# Side-chain recognition between a minibinder and ribulose-phosphate 3-epimerase

The target is ribulose-phosphate 3-epimerase from Candidatus Chisholmbacteria.

Target sequence: MAVIRILPAILSETREDLIEKISQVEGLVDRVQVDIVGRAFSPQPSVGIETLEGVGSGLLLDVQLMVREPVTFLNRCDSIGVERVFGHVEYMQNQEEFIEHAFALGMQVGLALDLLTPVSRIEKVIEQIDALLLMAVPAGKSGQKFDPAVLPKIGEAANFGLDIPICVDGGITPSTIVSCIEAGAREFAVGSYLWQSSDIGKALGELQEVGQ

Starting binder sequence: MVKEKSEEERKLWDELKNELVEIFYPEQLKLAEKLMERGVSSSEAKDIARKYFKGLRRKIYDIVFK

The predicted pose of the binder on its target:
Amino acid sequence: MAVIRILPAILSETREDLIEKISQVEGLVDRVQVDIVGRAFSPQPSVGIETLEGVGSGLLLDVQLMVREPVTFLNRCDSIGVERVFGHVEYMQNQEEFIEHAFALGMQVGLALDLLTPVSRIEKVIEQIDALLLMAVPAGKSGQKFDPAVLPKIGEAANFGLDIPICVDGGITPSTIVSCIEAGAREFAVGSYLWQSSDIGKALGELQEVGQ
Amino acid sequence: MVKEKSEEERKLWDELKNELVEIFYPEQLKLAEKLMERGVSSSEAKDIARKYFKGLRRKIYDIVFK
């Protein structure tokens, strides 16, 4: 039986929506992922990283940076108290620089790959990261359907034999999570399945139960 | 009573933080490497090292801006 982690994934266009979603999961989880989406990834950008300042919660904060040149966001992530940062590689000039700077600031650091970005893109640095995030939908929008093209990527990443979690983001439901677990994923950033639920606690429990 | 740092305080804090990060980074790497040589996993060694030096920077910040 695999031990898995479910992280509520928050992609918000306003500070009010961000705060409301955080409040809905306080007491249910210890950690959330906030998605920061710039115009390189979507015509409908999210709130900026600065919006997380002063939000104040008891939750550990992970951030997924779907932005051009994620290294430029790291000082702000540190000031906010981000626990773990994922940088998307598609508009990243220097993967080692991102990884080293996040480590130097004291954050856990991961790289994130868009759906069609091959795992080979990060082969030279994969031993330096604390976690790998694989999109199961095109990055930048919430509510998209899981694409099974991610499954071979999970397996490929797992075959490196590294002792780091593989996180999957996009279209995660009780019906899609099992194949990801079988392929080697152990963390799941879950958006619409949770936020569209009438009882988020039950939805979280269902994901945990199915993954047993 | 101001609950967040003034613009000037934030600027001074950022300058000190960046300087300390540069000063400590080689030693942070060295600590992680030495722990791994002693058989600590890479993830745990990095966690120890980043937490130790982040804590040290926080202590210095508290002294400078008390």

All structures and outcomes here are computed rather than measured, so every effect on binding is a prediction.

## Around target F103

The first variant makes the binder replacements N18L, Q28Y, A32L and A49M, and ranks far worse than the starting design, which serves as the reference until a variant outranks it. Originally, binder Q28 lies against target F103 and hydrogen-bonds to its backbone. Binder A32 and A49 graze the same residue, and N18 grazes target N75. Larger side chains may crowd F103, but the variant has no reliably modeled position in which to check this.

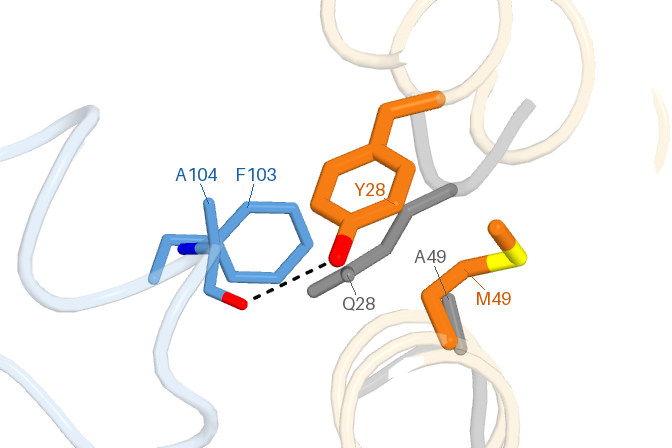
Binder replacements Q28Y and A49M near target F103 and A104, with old side chains gray, new ones orange and target residues blue. The close-ups each come from a single predicted structure, whose polar contacts are dashed; the discussion ignores those that don't recur across predictions.

With K46A and R57Y, the design is a far poorer predicted binder. In the reference, binder K46 touches target F103, hydrogen-bonds to the Q128 backbone and forms a salt bridge with D130. Binder R57 hydrogen-bonds to the backbone of target A104 and L105. Removing both long, positive side chains plausibly explains why no dependable complex emerges.

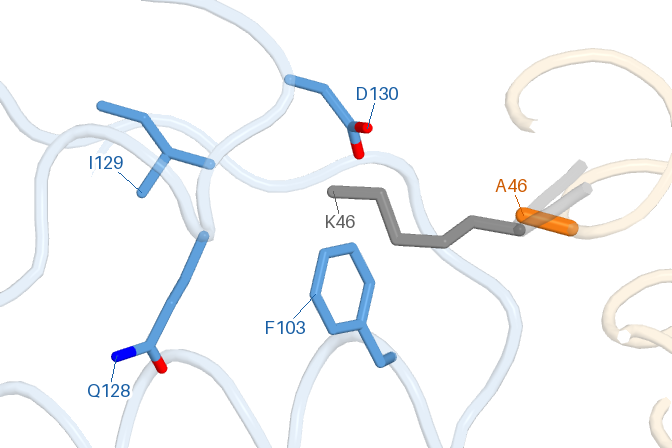
Binder replacement K46A beside target F103, Q128 and D130.

Combining W13R, N18H, Q28T and R50L ranks far worse. Binder R50 originally stretches across target F103, G106, M107 and Q108 and pairs with D130. Leucine cannot make that salt bridge and meets only target F103 and Q128, while binder T28 has no lasting contact. The binder sits differently, and new links from its R13 to target E83 and its H18 to target D78 apparently fail to compensate.

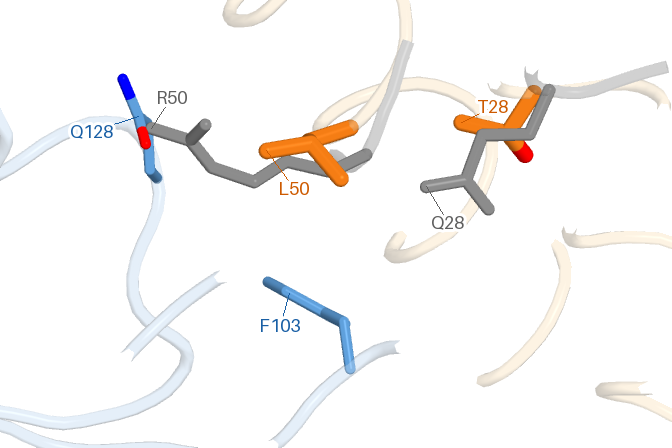
R50L and Q28T near target F103 and Q128, with the old binder superimposed on the new placement.

The pair Q28M and S42K ranks better and becomes the reference. Binder M28 gives up the backbone hydrogen bond but covers target A104 as well as F103, a nonpolar patch suited to flexible methionine. Binder K42 reaches the backbone of target E127, where serine had no steady partner. Elsewhere, binder V21 adds packing against target H101 and L105, and binder R57 gains a salt bridge to target D78. Either replacement could be responsible.

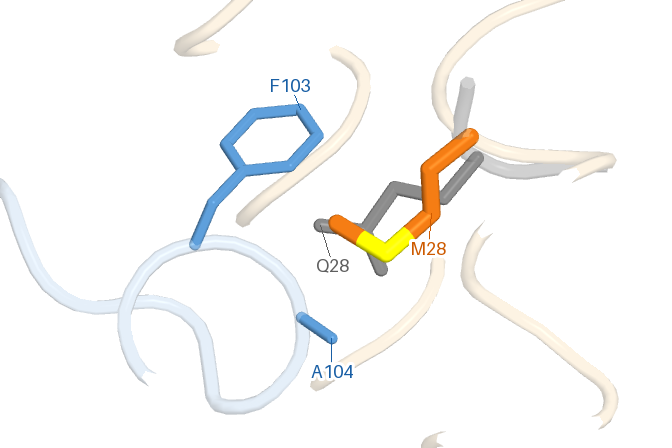
Binder replacement Q28M beside target F103 and A104.

## The first binder helix and target E100 to L105

A variant carrying K5H, V21L, Y25I and M28P ranks far worse. Binder Y25 spans target E100, F103 and A104, whereas isoleucine reaches only E100 and H101. Binder L21 loses target H101, and position 5 stays out of contact. Binder P28 keeps methionine's partners, but proline lacks a backbone amide hydrogen and may strain the helix.

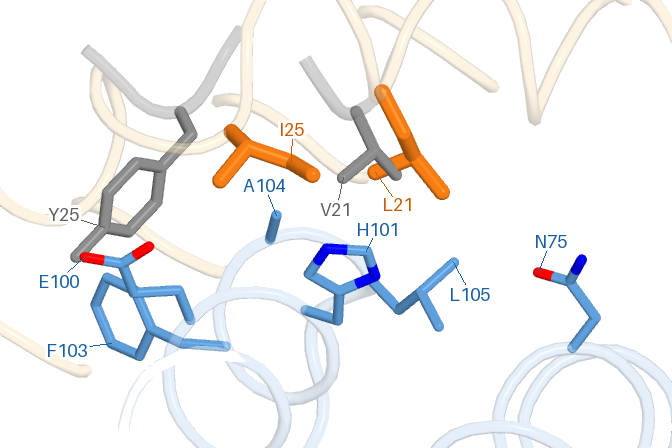
V21L and Y25I with target E100, H101, F103, A104 and L105.

R10Y together with V21Q gives a poorer predicted binder. Binder Y10 removes a positive charge near target R76 and hydrogen-bonds to target E53, both seemingly helpful. Binder Q21 hydrogen-bonds to target H101 but leaves L105, and binder K54 loses its salt bridge to target D78. The cost may lie in placing a polar amide on a largely nonpolar surface.

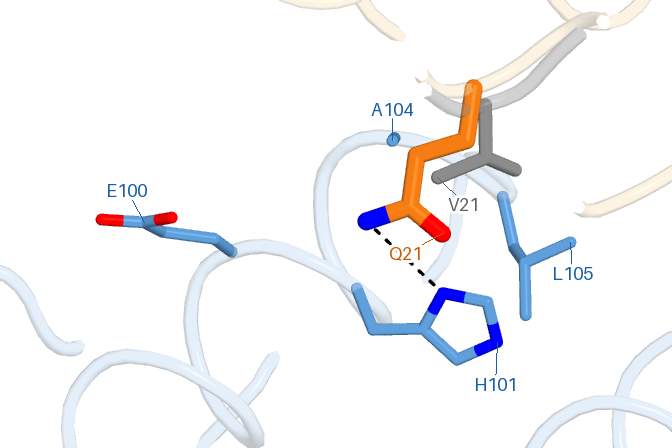
V21Q beside target H101, A104 and L105.

When D14S, Y25R, M28Y and K46N are combined, the variant ranks far worse. It cannot be placed on the target with confidence. In the reference, binder D14 rests on target N75, while Y25, M28 and K46 all meet target F103. Disturbing that cluster, along with the lysine's bridge to target D130, is a likely cause.

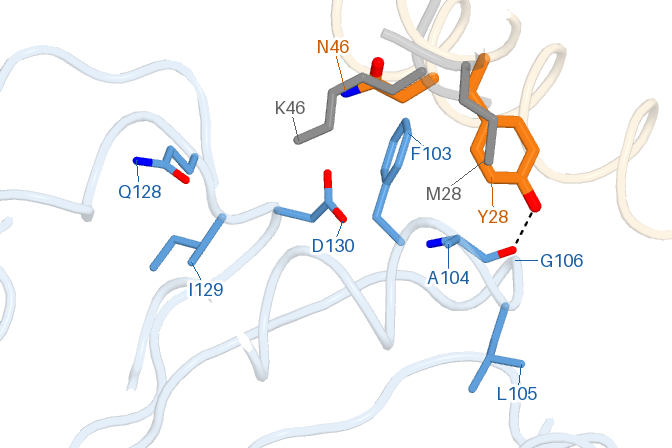
K46N and M28Y near target F103, A104, Q128 and D130.

K17N with V21L ranks about level with the reference, which is kept. Binder K17 hydrogen-bonds to target S79 and the N75 backbone, pairs with D78 and lies against L105; asparagine only brushes D78 and L105. Binder L21 still covers target A104 and L105. The lysine's polar network thus seems dispensable, perhaps because exposed polar groups interact nearly as well with water.

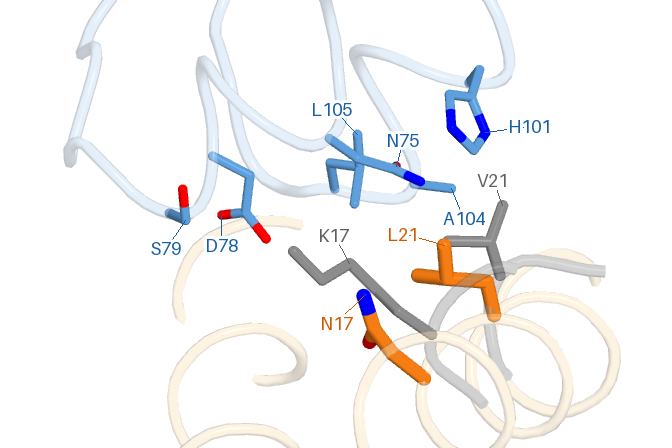
V21L and K17N with target N75, D78, S79, A104 and L105.

## Target A104, L105 and neighboring D78

The replacements D14E and R57N make a poorer predicted binder. Binder E14 stays on target N75 and adds a backbone hydrogen bond. Binder N57, however, only skims target A104, giving up arginine's salt bridge to D78 and its hydrogen bonds to the A104 and L105 backbone. Lost reach and charge at position 57 are the likelier explanation.

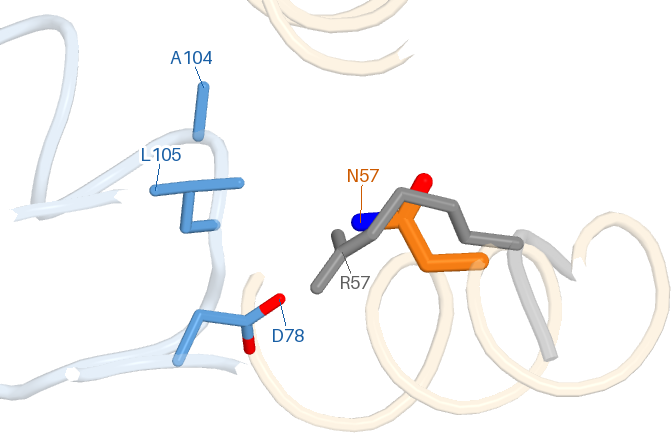
R57N beside target D78, A104 and L105.

Pairing M28R with R57L ranks far worse. No trustworthy arrangement is found, so any explanation rests on the reference. Binder R28 would bring a charge to nonpolar target F103 and A104, while binder L57 could make none of arginine's polar side-chain contacts.

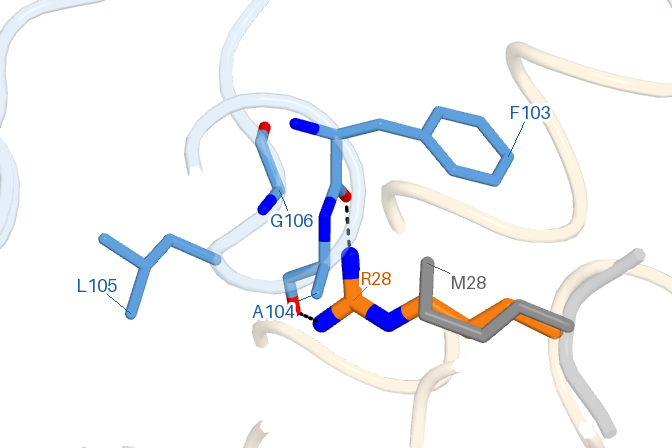
M28R near target F103, A104 and L105.

Y25R, M28R, R50T and R57L together yield a far poorer predicted binder. Its placement is again uncertain. The replacements put charges where the binder covers target F103 and A104, and remove them where it pairs with target D130 and D78. Arginine's value appears to depend on what it faces.

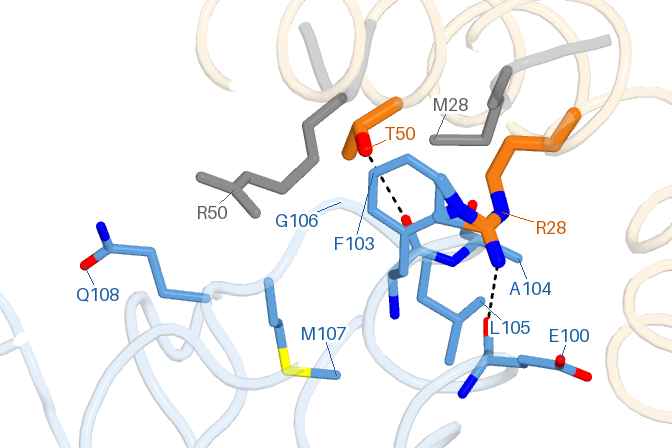
R50T and M28R with target F103, A104, G106, M107 and Q108.

The variant with K17T and V21A ranks better and is carried forward as the reference. The contacts do not explain this. Binder T17 only grazes target N75, D78 and L105, and binder A21 retains faint contact with target H101, A104 and L105. Binder K54 also loses its bridge to target D78, and R57 its hydrogen bond to target A104.

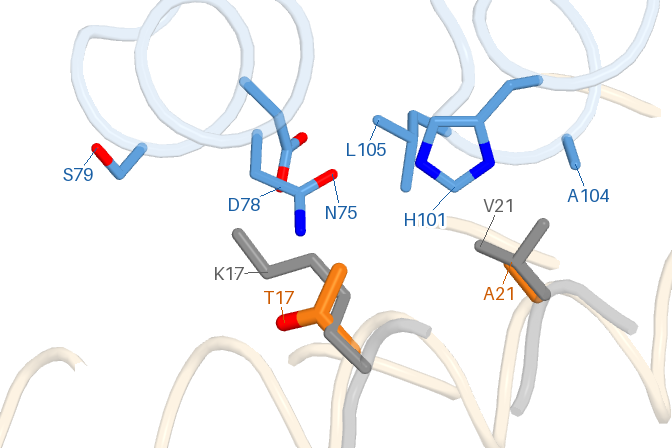
K17T and V21A near target N75, D78, H101, A104 and L105.

## The second binder helix and target D78 to V82

E4F, A21V, K54R and R58Y produce a better predicted binder, the new reference. Where binder K54 made only glancing contact, R54 pairs with target D78, hydrogen-bonds to the D78 and V82 backbone and lies along L105 and G106. Arginine's broad guanidinium group is well suited to engaging several acceptors at once.

Binder Y58 adds packing and a hydrogen bond at target D78, and the restored V21 settles against target A104 and L105. Binder F4 removes a negative charge near target E53 and rests on target S79. The gain cannot be assigned to any one replacement.

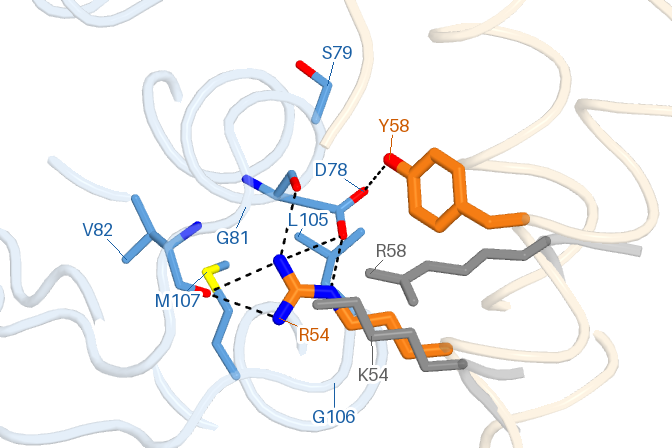
K54R and R58Y with target D78, V82, L105 and G106.

With V2N, K42H, R54D and R57L, the design ranks far worse. Binder D54 now sets a negative charge beside target D78, and binder L57 cannot pair with it, so attraction probably turns to repulsion. Binder positions 2 and 42 also lose their hydrogen bonds to the backbone of target S79 and E127, respectively.

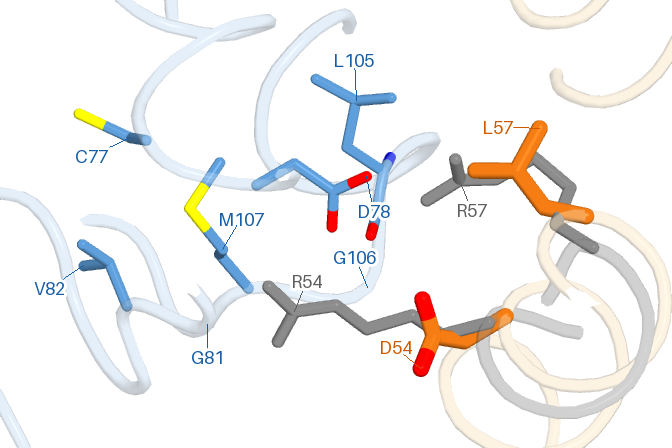
R54D and R57L near target D78, V82 and L105.

A variant bearing T17N, M28Q, R38Y and R54K ranks worse. Binder K54 keeps the bridge to target D78 but loses V82 and L105, suggesting that charge is only part of arginine's contribution. Binder Q28 gives up target A104, and binder R50 switches its salt bridge from target D130 to E83. Binder N17 gains a hydrogen bond to target D78, while Y38 stays off the interface.

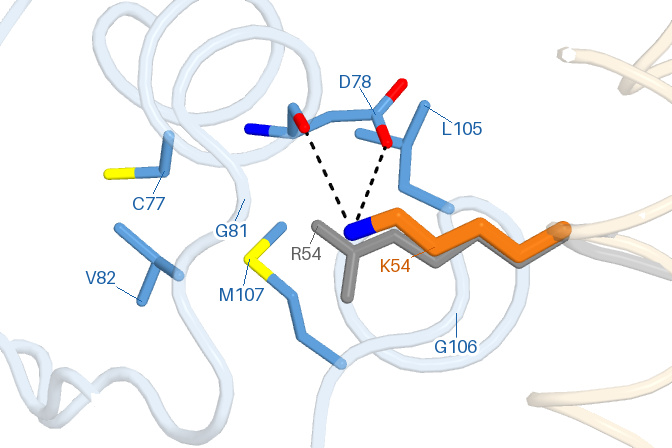
R54K beside target D78, V82, L105 and G106.

The combination of E7Q, L29A, R50L and R54E is a far poorer predicted binder. Binder positions 7 and 29 have little contact to lose. Binder L50 stays on target F103 and G106 but abandons M107, Q108 and D130, and binder E54 merely brushes target G106. Losing both arginines' links to the target's aspartates probably dominates.

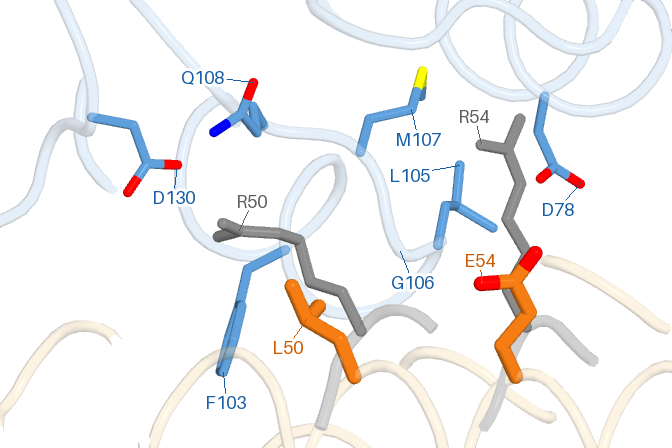
R50L and R54E with target D78, F103, G106 and D130.

## The whole interface

The best design carries E4F, K17T, Q28M, S42K, K54R and R58Y, with valine back at position 21. It ranks far better than the start, and its interface is modeled with confidence.

Final binder sequence: MVKFKSEEERKLWDELTNELVEIFYPEMLKLAEKLMERGVSKSEAKDIARKYFRGLRYKIYDIVFK

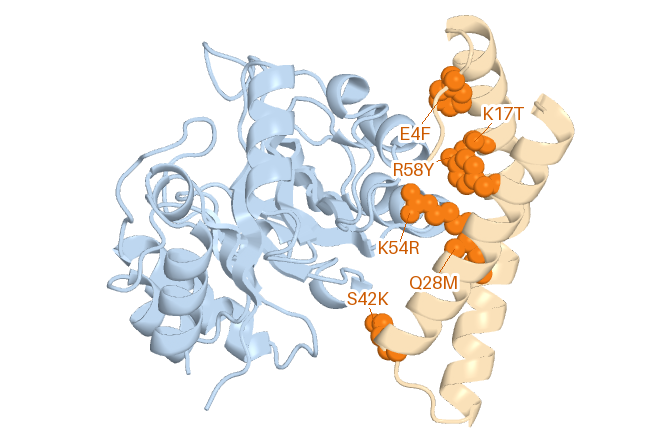
The final complex, with the target pale blue, the binder pale orange and side chains that differ from the start as orange spheres.

The predictions favor a binder that covers target F103, A104 and L105 with a nonpolar side chain at position 21, tyrosine at 25 and methionine at 28. Around this patch they favor long, positive side chains: binder K46 and R50 toward target D130, and binder R54 and R57 toward target D78 and the nearby backbone. Binder F4, K42 and Y58 accompany gains at the edges, while position 17 does not appear to need a charge.

Because every variant combines replacements, these preferences are inferred. They argue against charge or proline in the nonpolar patch, bulky additions around target F103, shorter or neutral substitutes at binder positions 46, 50 and 57, and an acidic side chain at binder position 54.